# Designing a two-helix minibinder against a bacterial helix-turn-helix protein

The surface covered by the binder is a greasy, partly aromatic strip on the target's helices, edged with charged side chains and bordered by a proline-rich loop near the C-terminus. The target is a bacterial DNA-binding helix-turn-helix protein, possibly only one domain of it. The binder is a 72-residue minibinder with two main helices. Everything below, structures and outcomes alike, was computed by a structure prediction model; no assay has measured any of it.

Target sequence: MLKLDKQDSVFKALSDPKRREILDLLSIKPKTTGEICSHFKSLDRCTVMQHLKVLEHAGLLIVKSRTDSMELFRPCPHSGNL

Starting binder sequence: QQSELEELIAMMLALLIAAFEELIREERRNGGRRNGRRSAERRRNALRLIAWLITRIRSFIEALEREEEEQN

Predicted structure:
């Protein structure tokens, strides 16, 4: 996989202000899908879920399957990501 | 290990450069005009992305400094 493809995917994911807002929410603490959806009162759940899928595919968040909660991808200090 | 840090720095720089290139592209397209609503929105979005990226980079740098202090 080319490095430019990963960079482009991350850039496109970050170009939407709602996705940046989701990442800001998760920078404070992990949240459930329901908590994230509640924050966006004017967006339907399907739209929020599409945003979350884009962020996950770009590698910017992970899903903890036991709790169905989202958190920022948290790199090791020696091999870190955003 | 060294290459992983270099890749992260390169990614942060590439994202910041791409955001600035978007802003420069919008300024050239308008030729100094400010009448386009969609053009103004794209310019604002680029500026907000730049500001957001700077904040995230600052947080990353602060985390690295904190780890360095704890190791000493």
């Amino acid at each position: 996989m080319l490095k430019l493809d990963k960079q482009d995917s991350v850039f496109k994911a970050l170009s939407d202000p709602k996705r940046r807002e989701i990442l800001d929410l998760l920078s404070i603490k992990p949240k459930t899908t329901g908590e994230i959806c509640s924050h966006f009162k004017s967006l339907d759940r399907c739209t929020v879920m599409q945003h979350l899928k884009v962020l996950e595919h770009a590698g910017l968040l992970i899903v903890k399957s036991r709790t169905d909660s989202m958190e920022l991808f948290r790199p090791c200090p020696h091999s870190g990501n955003l | 290990q060294q290459s992983e840090l270099e890749e992260l720095i390169a990614m942060m720089l590439a994202l910041l450069i791409a955001a600035f290139e978007e802003l420069i592209r919008e300024e050239r397209r308008n030729g100094g005009r400010r009448n386009g609503r969609r053009s103004a929105e794209r310019r604002r979005n680029a500026l907000r992305l730049i500001a957001w990226l700077i904040t995230r980079i600052r947080s990353f740098i602060e985390a690295l400094e904190r780890e360095e202090e704890e190791q000493n």

In the starting model, the binder's helix 1 laid M11 on target K6 and Q7, L15 on V10 and F11, and A18 on F11. Helix 2 set L49 against F11, L14 and R20. Beside it, W52 packed on L14, R20, L23 and D24 and hydrogen-bonded to D24, while R56 formed a salt bridge with that same aspartate. Each mutant below is compared with the parent, the best design so far.

## 1. Q1S/S39A

The first mutant combined Q1S, in the N-terminal loop, with S39A, in helix 2. It was predicted to bind more tightly than the starting design and became the parent. Neither position held a steady target contact before or after the edits. The binder's pose shifted, but the contacts do not explain the gain, and the two edits were not separated.

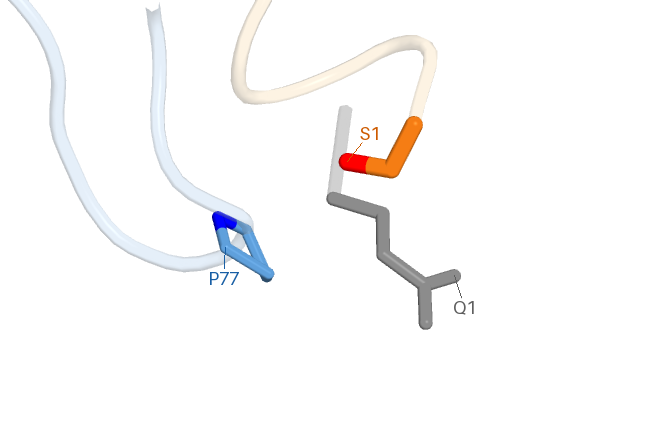
Close-up of Q1S near target P77, with the old binder laid onto the new pose: old side chain gray, new one orange, target blue. These views use one predicted model apiece and draw its polar contacts as dashes; the text follows the consensus of the predictions, so the two can differ.

## 2. S1I/A19W

This mutant paired S1I in the loop with A19W on helix 1. Computed binding went down sharply, so the parent stayed. In the parent, S1 had no steady target contact and the small A19 only brushed target F11. The model could not place the mutant with confidence, leaving no new contacts to interpret. Tryptophan's bulk may have been too much for the space beside F11, though S1I changed at the same time.

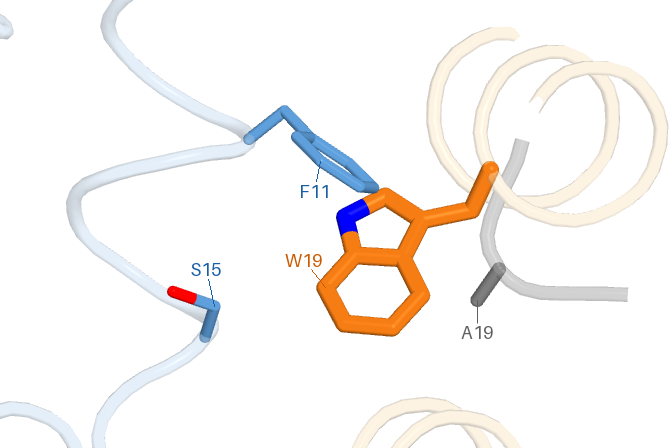
Close-up of A19W, with target F11 and S15 drawn.

## 3. L8K/A14L

Both edits, L8K and A14L, lay on helix 1. Together they were predicted to destabilize the complex, and the parent was kept. L8 had packed on target L82; K8 instead used its side chain to hydrogen-bond to the backbone of P77. L14 packed on Q7, which A14 had only grazed, while M11 lost its packing on K6. Giving up a greasy contact for a charged side chain may have cost more than the new hydrogen bond returned.

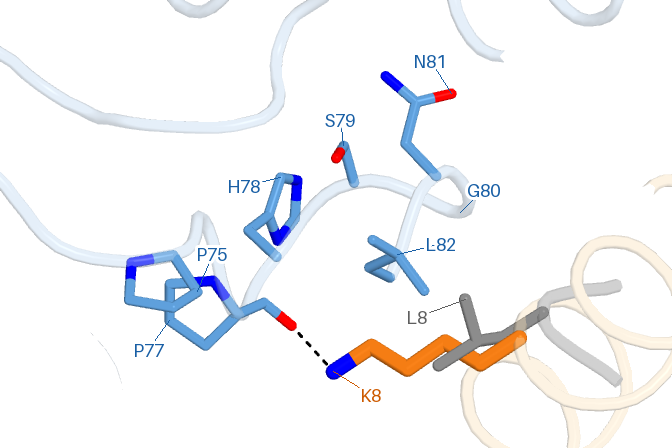
Close-up of L8K, with target P75, P77, H78, S79, G80, N81 and L82 drawn.

## 4. L8Y

Here L8Y was the only edit, at the same helix 1 position. The mutant was predicted to bind more tightly and replaced the parent. L8's packing on target L82 gave way to packing of Y8 on H78. Tyrosine is both aromatic and polar, which plausibly suits a histidine neighbor better than a purely aliphatic side chain does.

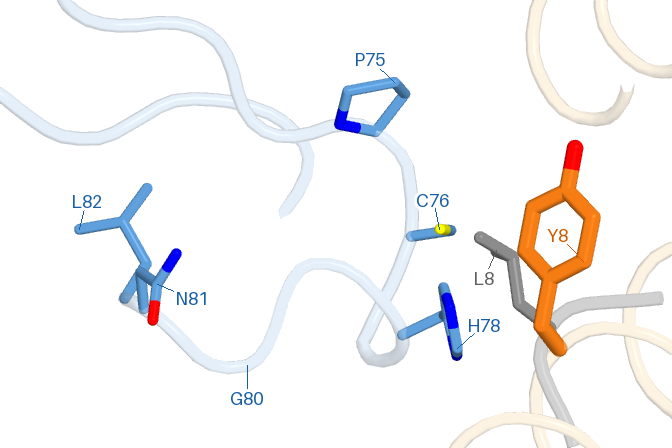
Close-up of L8Y, with target P75, C76, H78, G80, N81 and L82 drawn.

## 5. L49V

L49V shortened a side chain in the middle of helix 2's contact surface. It was predicted to destabilize the complex by a wide margin, and the parent remained in place. V49 still packed on target F11 and L14 but no longer on R20. The pose shifted: A19 now packed on F11, and N45 packed on and hydrogen-bonded to S15, while M11 lost Q7 and L15 lost F11. Valine's smaller size probably left the greasy strip less well filled, which the new contacts did not offset.

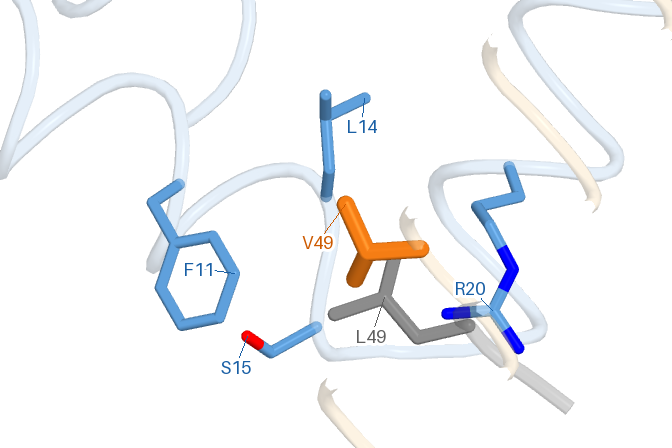
Close-up of L49V, with target F11, L14, S15 and R20 drawn.

## 6. R56P

R56P placed a proline within helix 2. The mutant was predicted to bind far more weakly and was not carried forward. R56 had formed a salt bridge with target D24. With proline there, the model gave no trustworthy placement at the site. Proline has no charge to offer D24 and tends to interrupt a helix, so either effect could have contributed.

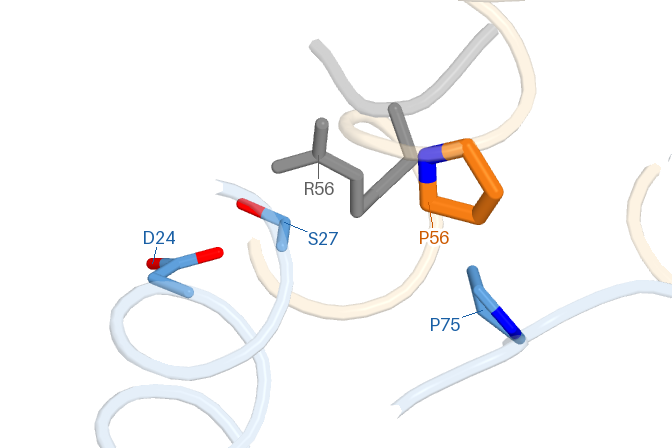
Close-up of R56P, laid onto the earlier design's pose, with target D24, S27 and P75 drawn.

## 7. E7I/R48W/L49M/F60W

This mutant joined E7I on helix 1 to R48W, L49M and F60W on helix 2. Computed binding fell heavily, leaving the parent unchanged. Before the edits, L49 packed on target F11, L14 and R20, and R48 lightly touched R20; E7 and F60 had no steady target contact. The mutant's placement was too uncertain to show what replaced them. Added bulk may have disturbed the fit, but nothing here shows which edit did the harm.

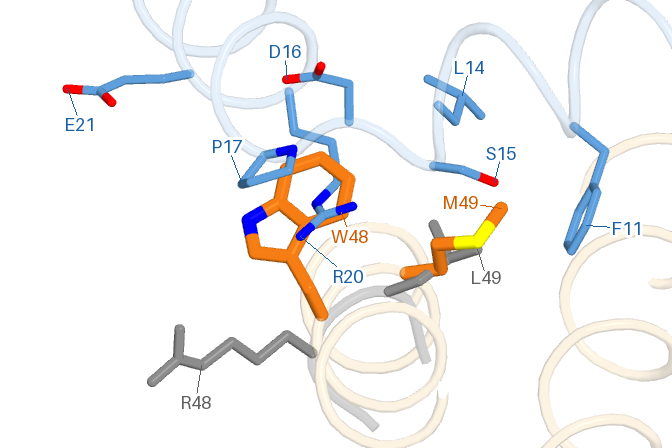
Close-up of L49M and R48W, laid onto the earlier design's pose, with target F11, L14, S15, D16, P17, R20 and E21 drawn.

## 8. M12L

M12L exchanged one greasy side chain for another on helix 1. The mutant was predicted to bind more weakly, so work continued from the same parent. Position 12 had no steady target contact with either residue. The pose shifted all the same, with Y8 gaining packing on target P75 and A14 losing Q7. These changes do not clearly explain the loss.

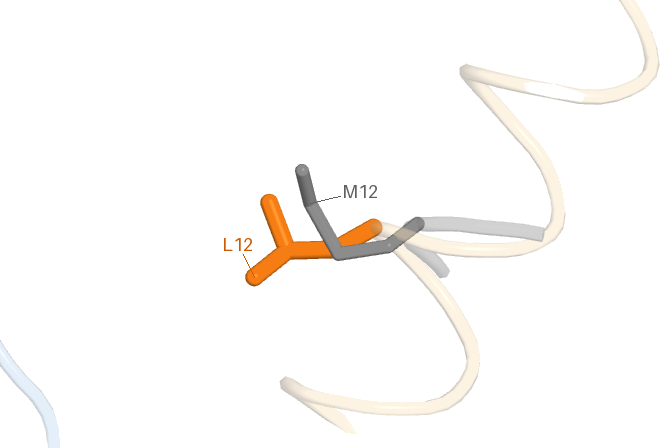
Close-up of M12L, where no target residue is close enough to be drawn.

## 9. A10M/A18R/R56M/F60L

Four edits came together: A10M and A18R on helix 1, R56M and F60L on helix 2. The combination was predicted to stabilize the complex and became the parent. R18 kept A18's packing on target F11 and added a salt bridge with D8. M56 gave up the salt bridge with D24, while positions 10 and 60 still had no steady target contact. As the pose shifted, L5 and Y8 packed on P75 and L15 on Q7, whereas M11 and A14 lost Q7. The new charge pairing with D8 may have helped, but the credit cannot be divided among the edits.

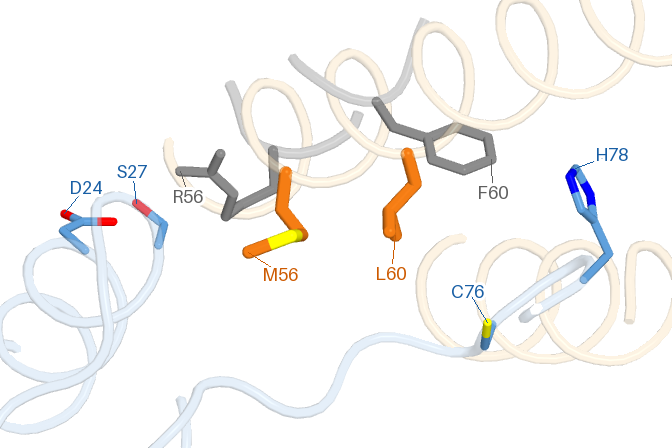
Close-up of R56M and F60L, with target D24, S27, C76 and H78 drawn.

## 10. E4D/L53R

E4D shortened an acidic side chain near the start of helix 1, and L53R put a charge on helix 2. Together they were predicted to destabilize the complex severely; the parent stood. E4 had lightly touched target P75 and C76, and L53 had lightly touched L14. The mutant's contacts could not be read with confidence. A charged arginine beside greasy L14 is a plausible problem, but E4D was not tested apart from it.

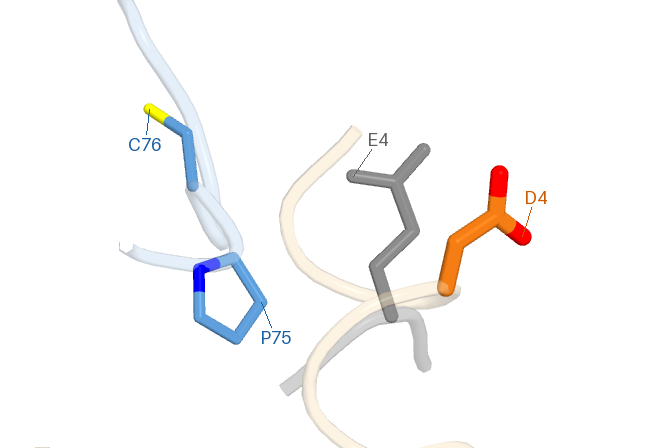
Close-up of E4D, laid onto the earlier design's pose, with target P75 and C76 drawn.

## 11. Q2S/T55R

Q2S changed the N-terminal loop and T55R changed helix 2. Computed binding went up, and this mutant became the parent. Q2 had packed on target P77 and shared a backbone-to-backbone hydrogen bond with it; S2 kept only a slight touch on S79. T55 had made no steady target contact, whereas R55 formed a salt bridge with D24. That pairing of opposite charges may have outweighed the loss at the loop, though the edits were not isolated.

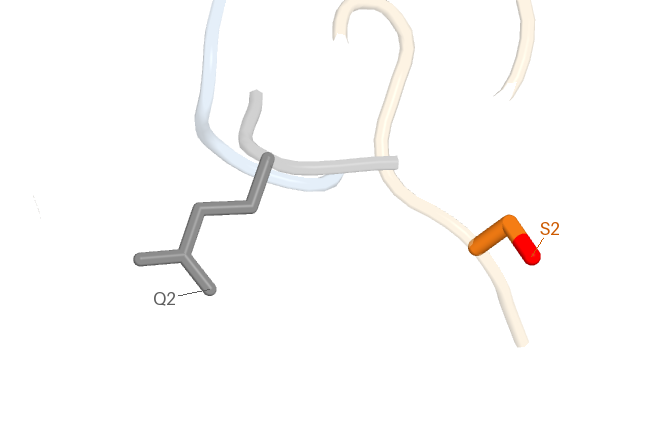
Close-up of Q2S, with the old binder laid onto the new pose and no target residue close enough to be drawn.

## 12. E4K/R55E

This mutant reversed the charge at both ends of the interface, with E4K on helix 1 and R55E on helix 2. It was predicted to bind more weakly and was set aside. E4 had packed on target P75 and C76, with hydrogen bonds to C76's backbone from both its side chain and its own backbone; K4 merely grazed P75. E55 lost the salt bridge with D24, and L5 lost its backbone hydrogen bond with C76 and its packing on P77. A glutamate facing acidic D24 is unfavorable on charge alone, but the share owed to each edit is unknown.

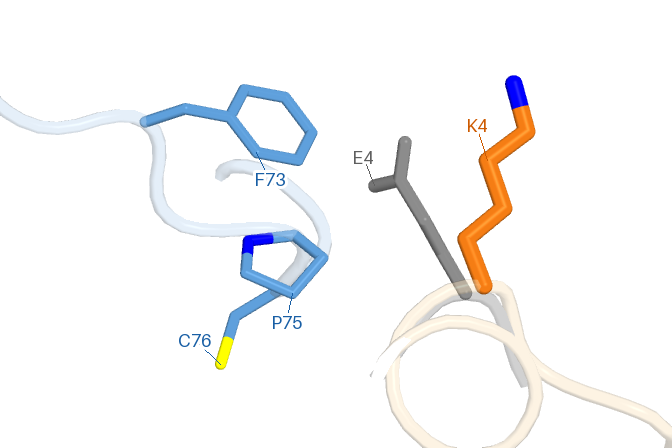
Close-up of E4K, with target F73, P75 and C76 drawn.

## 13. L15H/R18M

L15H and R18M altered neighboring contact positions on helix 1. The pair was predicted to destabilize the complex strongly, and the parent held. H15 still packed on target V10 and F11 but lost Q7. M18 kept F11 but lost the salt bridge with D8. The pose moved, W52 gained packing on D24, and L5 lost its contacts with P75, C76 and P77. Losing the charge partner for D8 is a likely contributor, although L15H clouds the picture.

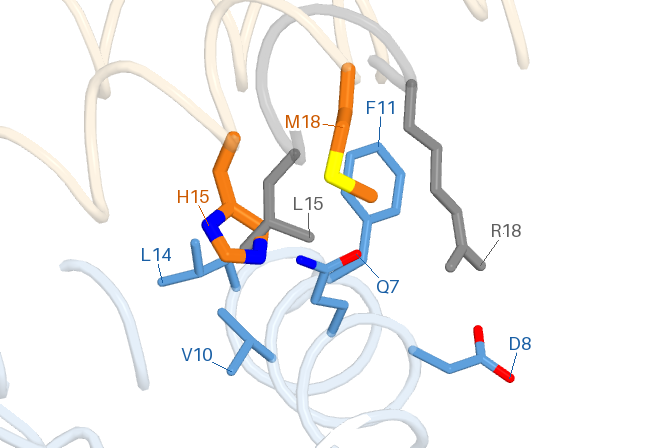
Close-up of L15H and R18M, with target Q7, D8, V10, F11 and L14 drawn.

## 14. S3M/L5F/Y8L/R48M

S3M in the loop, L5F and Y8L on helix 1, and R48M on helix 2 were tried together. Computed binding went down, so the parent was retained. S3's side chain had hydrogen-bonded to the backbone of target P77, and S3 had packed on P77 and H78; M3 held no steady contact. F5 kept P75 but lost P77 and the backbone hydrogen bond with C76. L8 kept P75 but not F73, and M48 touched R20 as lightly as R48 had. Elsewhere, the binder's L60 lost P75 and E67 lost P77. Methionine's inability to replace serine's hydrogen bond may have mattered, but no single edit can be blamed.

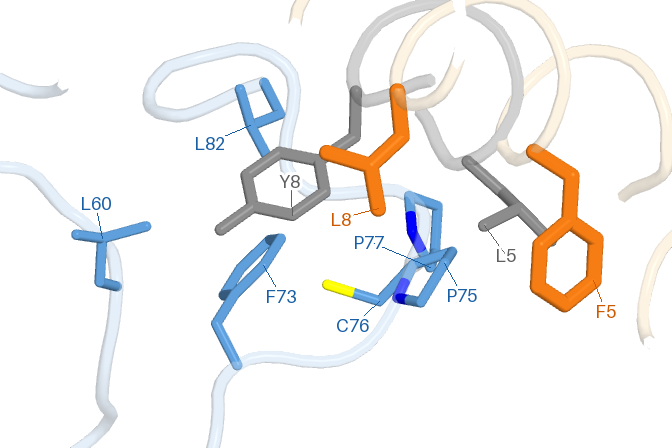
Close-up of L5F and Y8L, with target L60, F73, P75, C76, P77 and L82 drawn.

## 15. R18F

R18F stood alone, replacing helix 1's arginine with an aromatic side chain. The mutant was predicted to bind far more weakly, and the parent was unchanged. F18 packed on target Q7 and F11 but could not keep R18's salt bridge with D8. The pose also shifted, costing E4 its side-chain hydrogen bond to C76's backbone and L5 its contacts with P75 and C76. The missing positive charge opposite D8 is the simplest explanation.

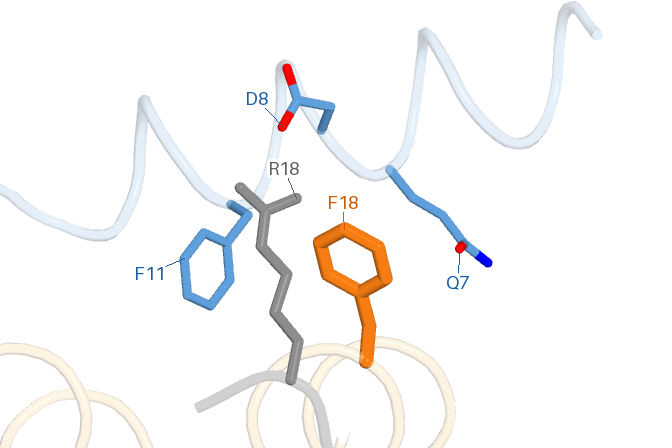
Close-up of R18F, with target Q7, D8 and F11 drawn.

## 16. S3L/L49Y

S3L changed the loop and L49Y enlarged a central side chain on helix 2. The two were predicted to destabilize the complex, and the parent was kept. L3 lost S3's contacts with target P77 and H78. Y49 retained F11, L14 and R20, added packing on S15, and hydrogen-bonded to F11's backbone; M12 also gained L14. Against that, E4 lost its packing on C76 and its side-chain hydrogen bond there, and L5 lost P75. Leucine cannot supply serine's polar contact, a possible reason that L49Y leaves unproven.

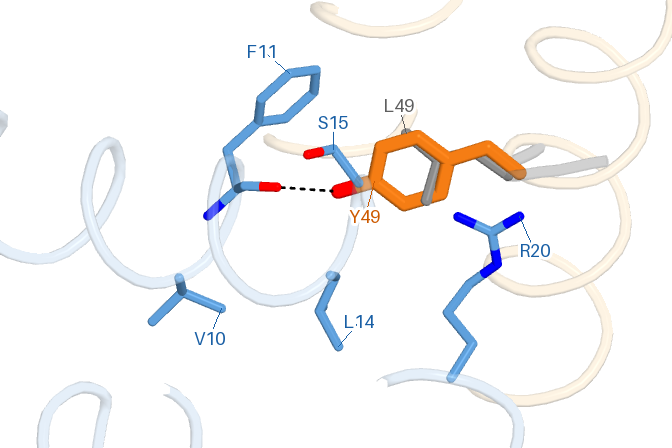
Close-up of L49Y, with target V10, F11, L14, S15 and R20 drawn.

## 17. R48W/W52E

R48W and W52E both fell on helix 2. Computed binding dropped steeply, and the mutant was not adopted. R48 had only skimmed target R20, but W52 had packed on L14, R20 and L23 and hydrogen-bonded to D24. The model offered no reliable placement for the mutant. Swapping a large aromatic for an acid near D24 would remove greasy contact and invite charge repulsion, though R48W may have contributed.

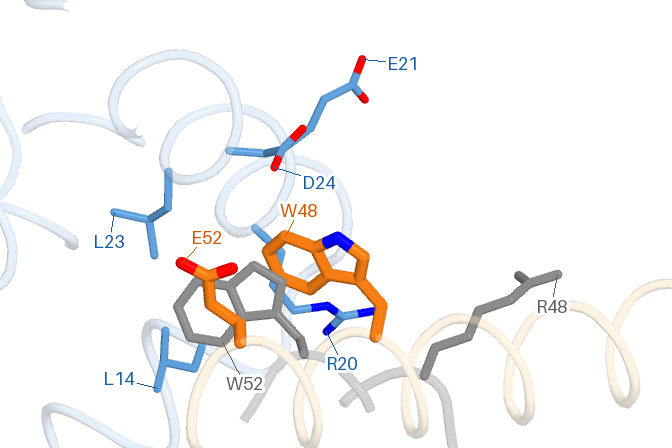
Close-up of W52E and R48W, with target L14, R20, E21, L23 and D24 drawn.

## The best design

The best design was the Q2S/T55R mutant, which also carried the edits adopted before it. It was predicted to bind far more tightly than the starting design, with a confidently modelled interface.

Final binder sequence: SSSELEEYIMMMLALLIRAFEELIREERRNGGRRNGRRAAERRRNALRLIAWLIRMIRSLIEALEREEEEQN

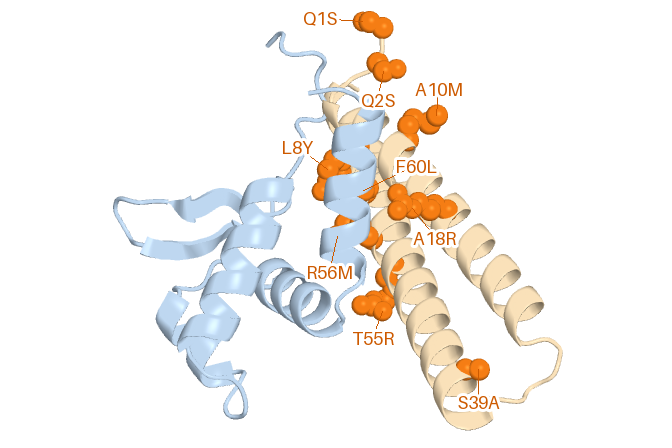
The whole final complex, with the target pale blue, the binder pale orange, and side chains that differ from the start shown as orange spheres.

## What this target wants from a binder

The predictions favor a greasy center on the target's V10, F11, L14 and L23, served by binder L15, L49 and W52. Position 49 wants leucine: valine alone was much worse, while methionine and tyrosine failed only in company. A large aromatic at 52 looks valuable, and an acid there looks risky beside D24. Position 19 appears to suit a small residue, though its tryptophan was tested with another edit.

Around that center, the predictions favor positive charge opposite the target's acids. R18 pairs with D8, and replacing it with phenylalanine alone was strongly unfavorable. For D24, arginine at 55 is the current partner; position 56 can be methionine in the right combination, but proline there is best avoided.

Along the proline-rich loop, tyrosine at 8 was favored over leucine in a direct comparison. S3, E4 and L5 together reach P75, C76, P77 and H78. Keeping a small polar residue at 3, glutamate at 4 and leucine at 5 is the cautious choice, since every mutant that changed them fared worse, but always alongside other edits. Finally, M12 deserves care despite having no steady target contact: even its change to leucine was unfavorable, for reasons the contacts do not reveal.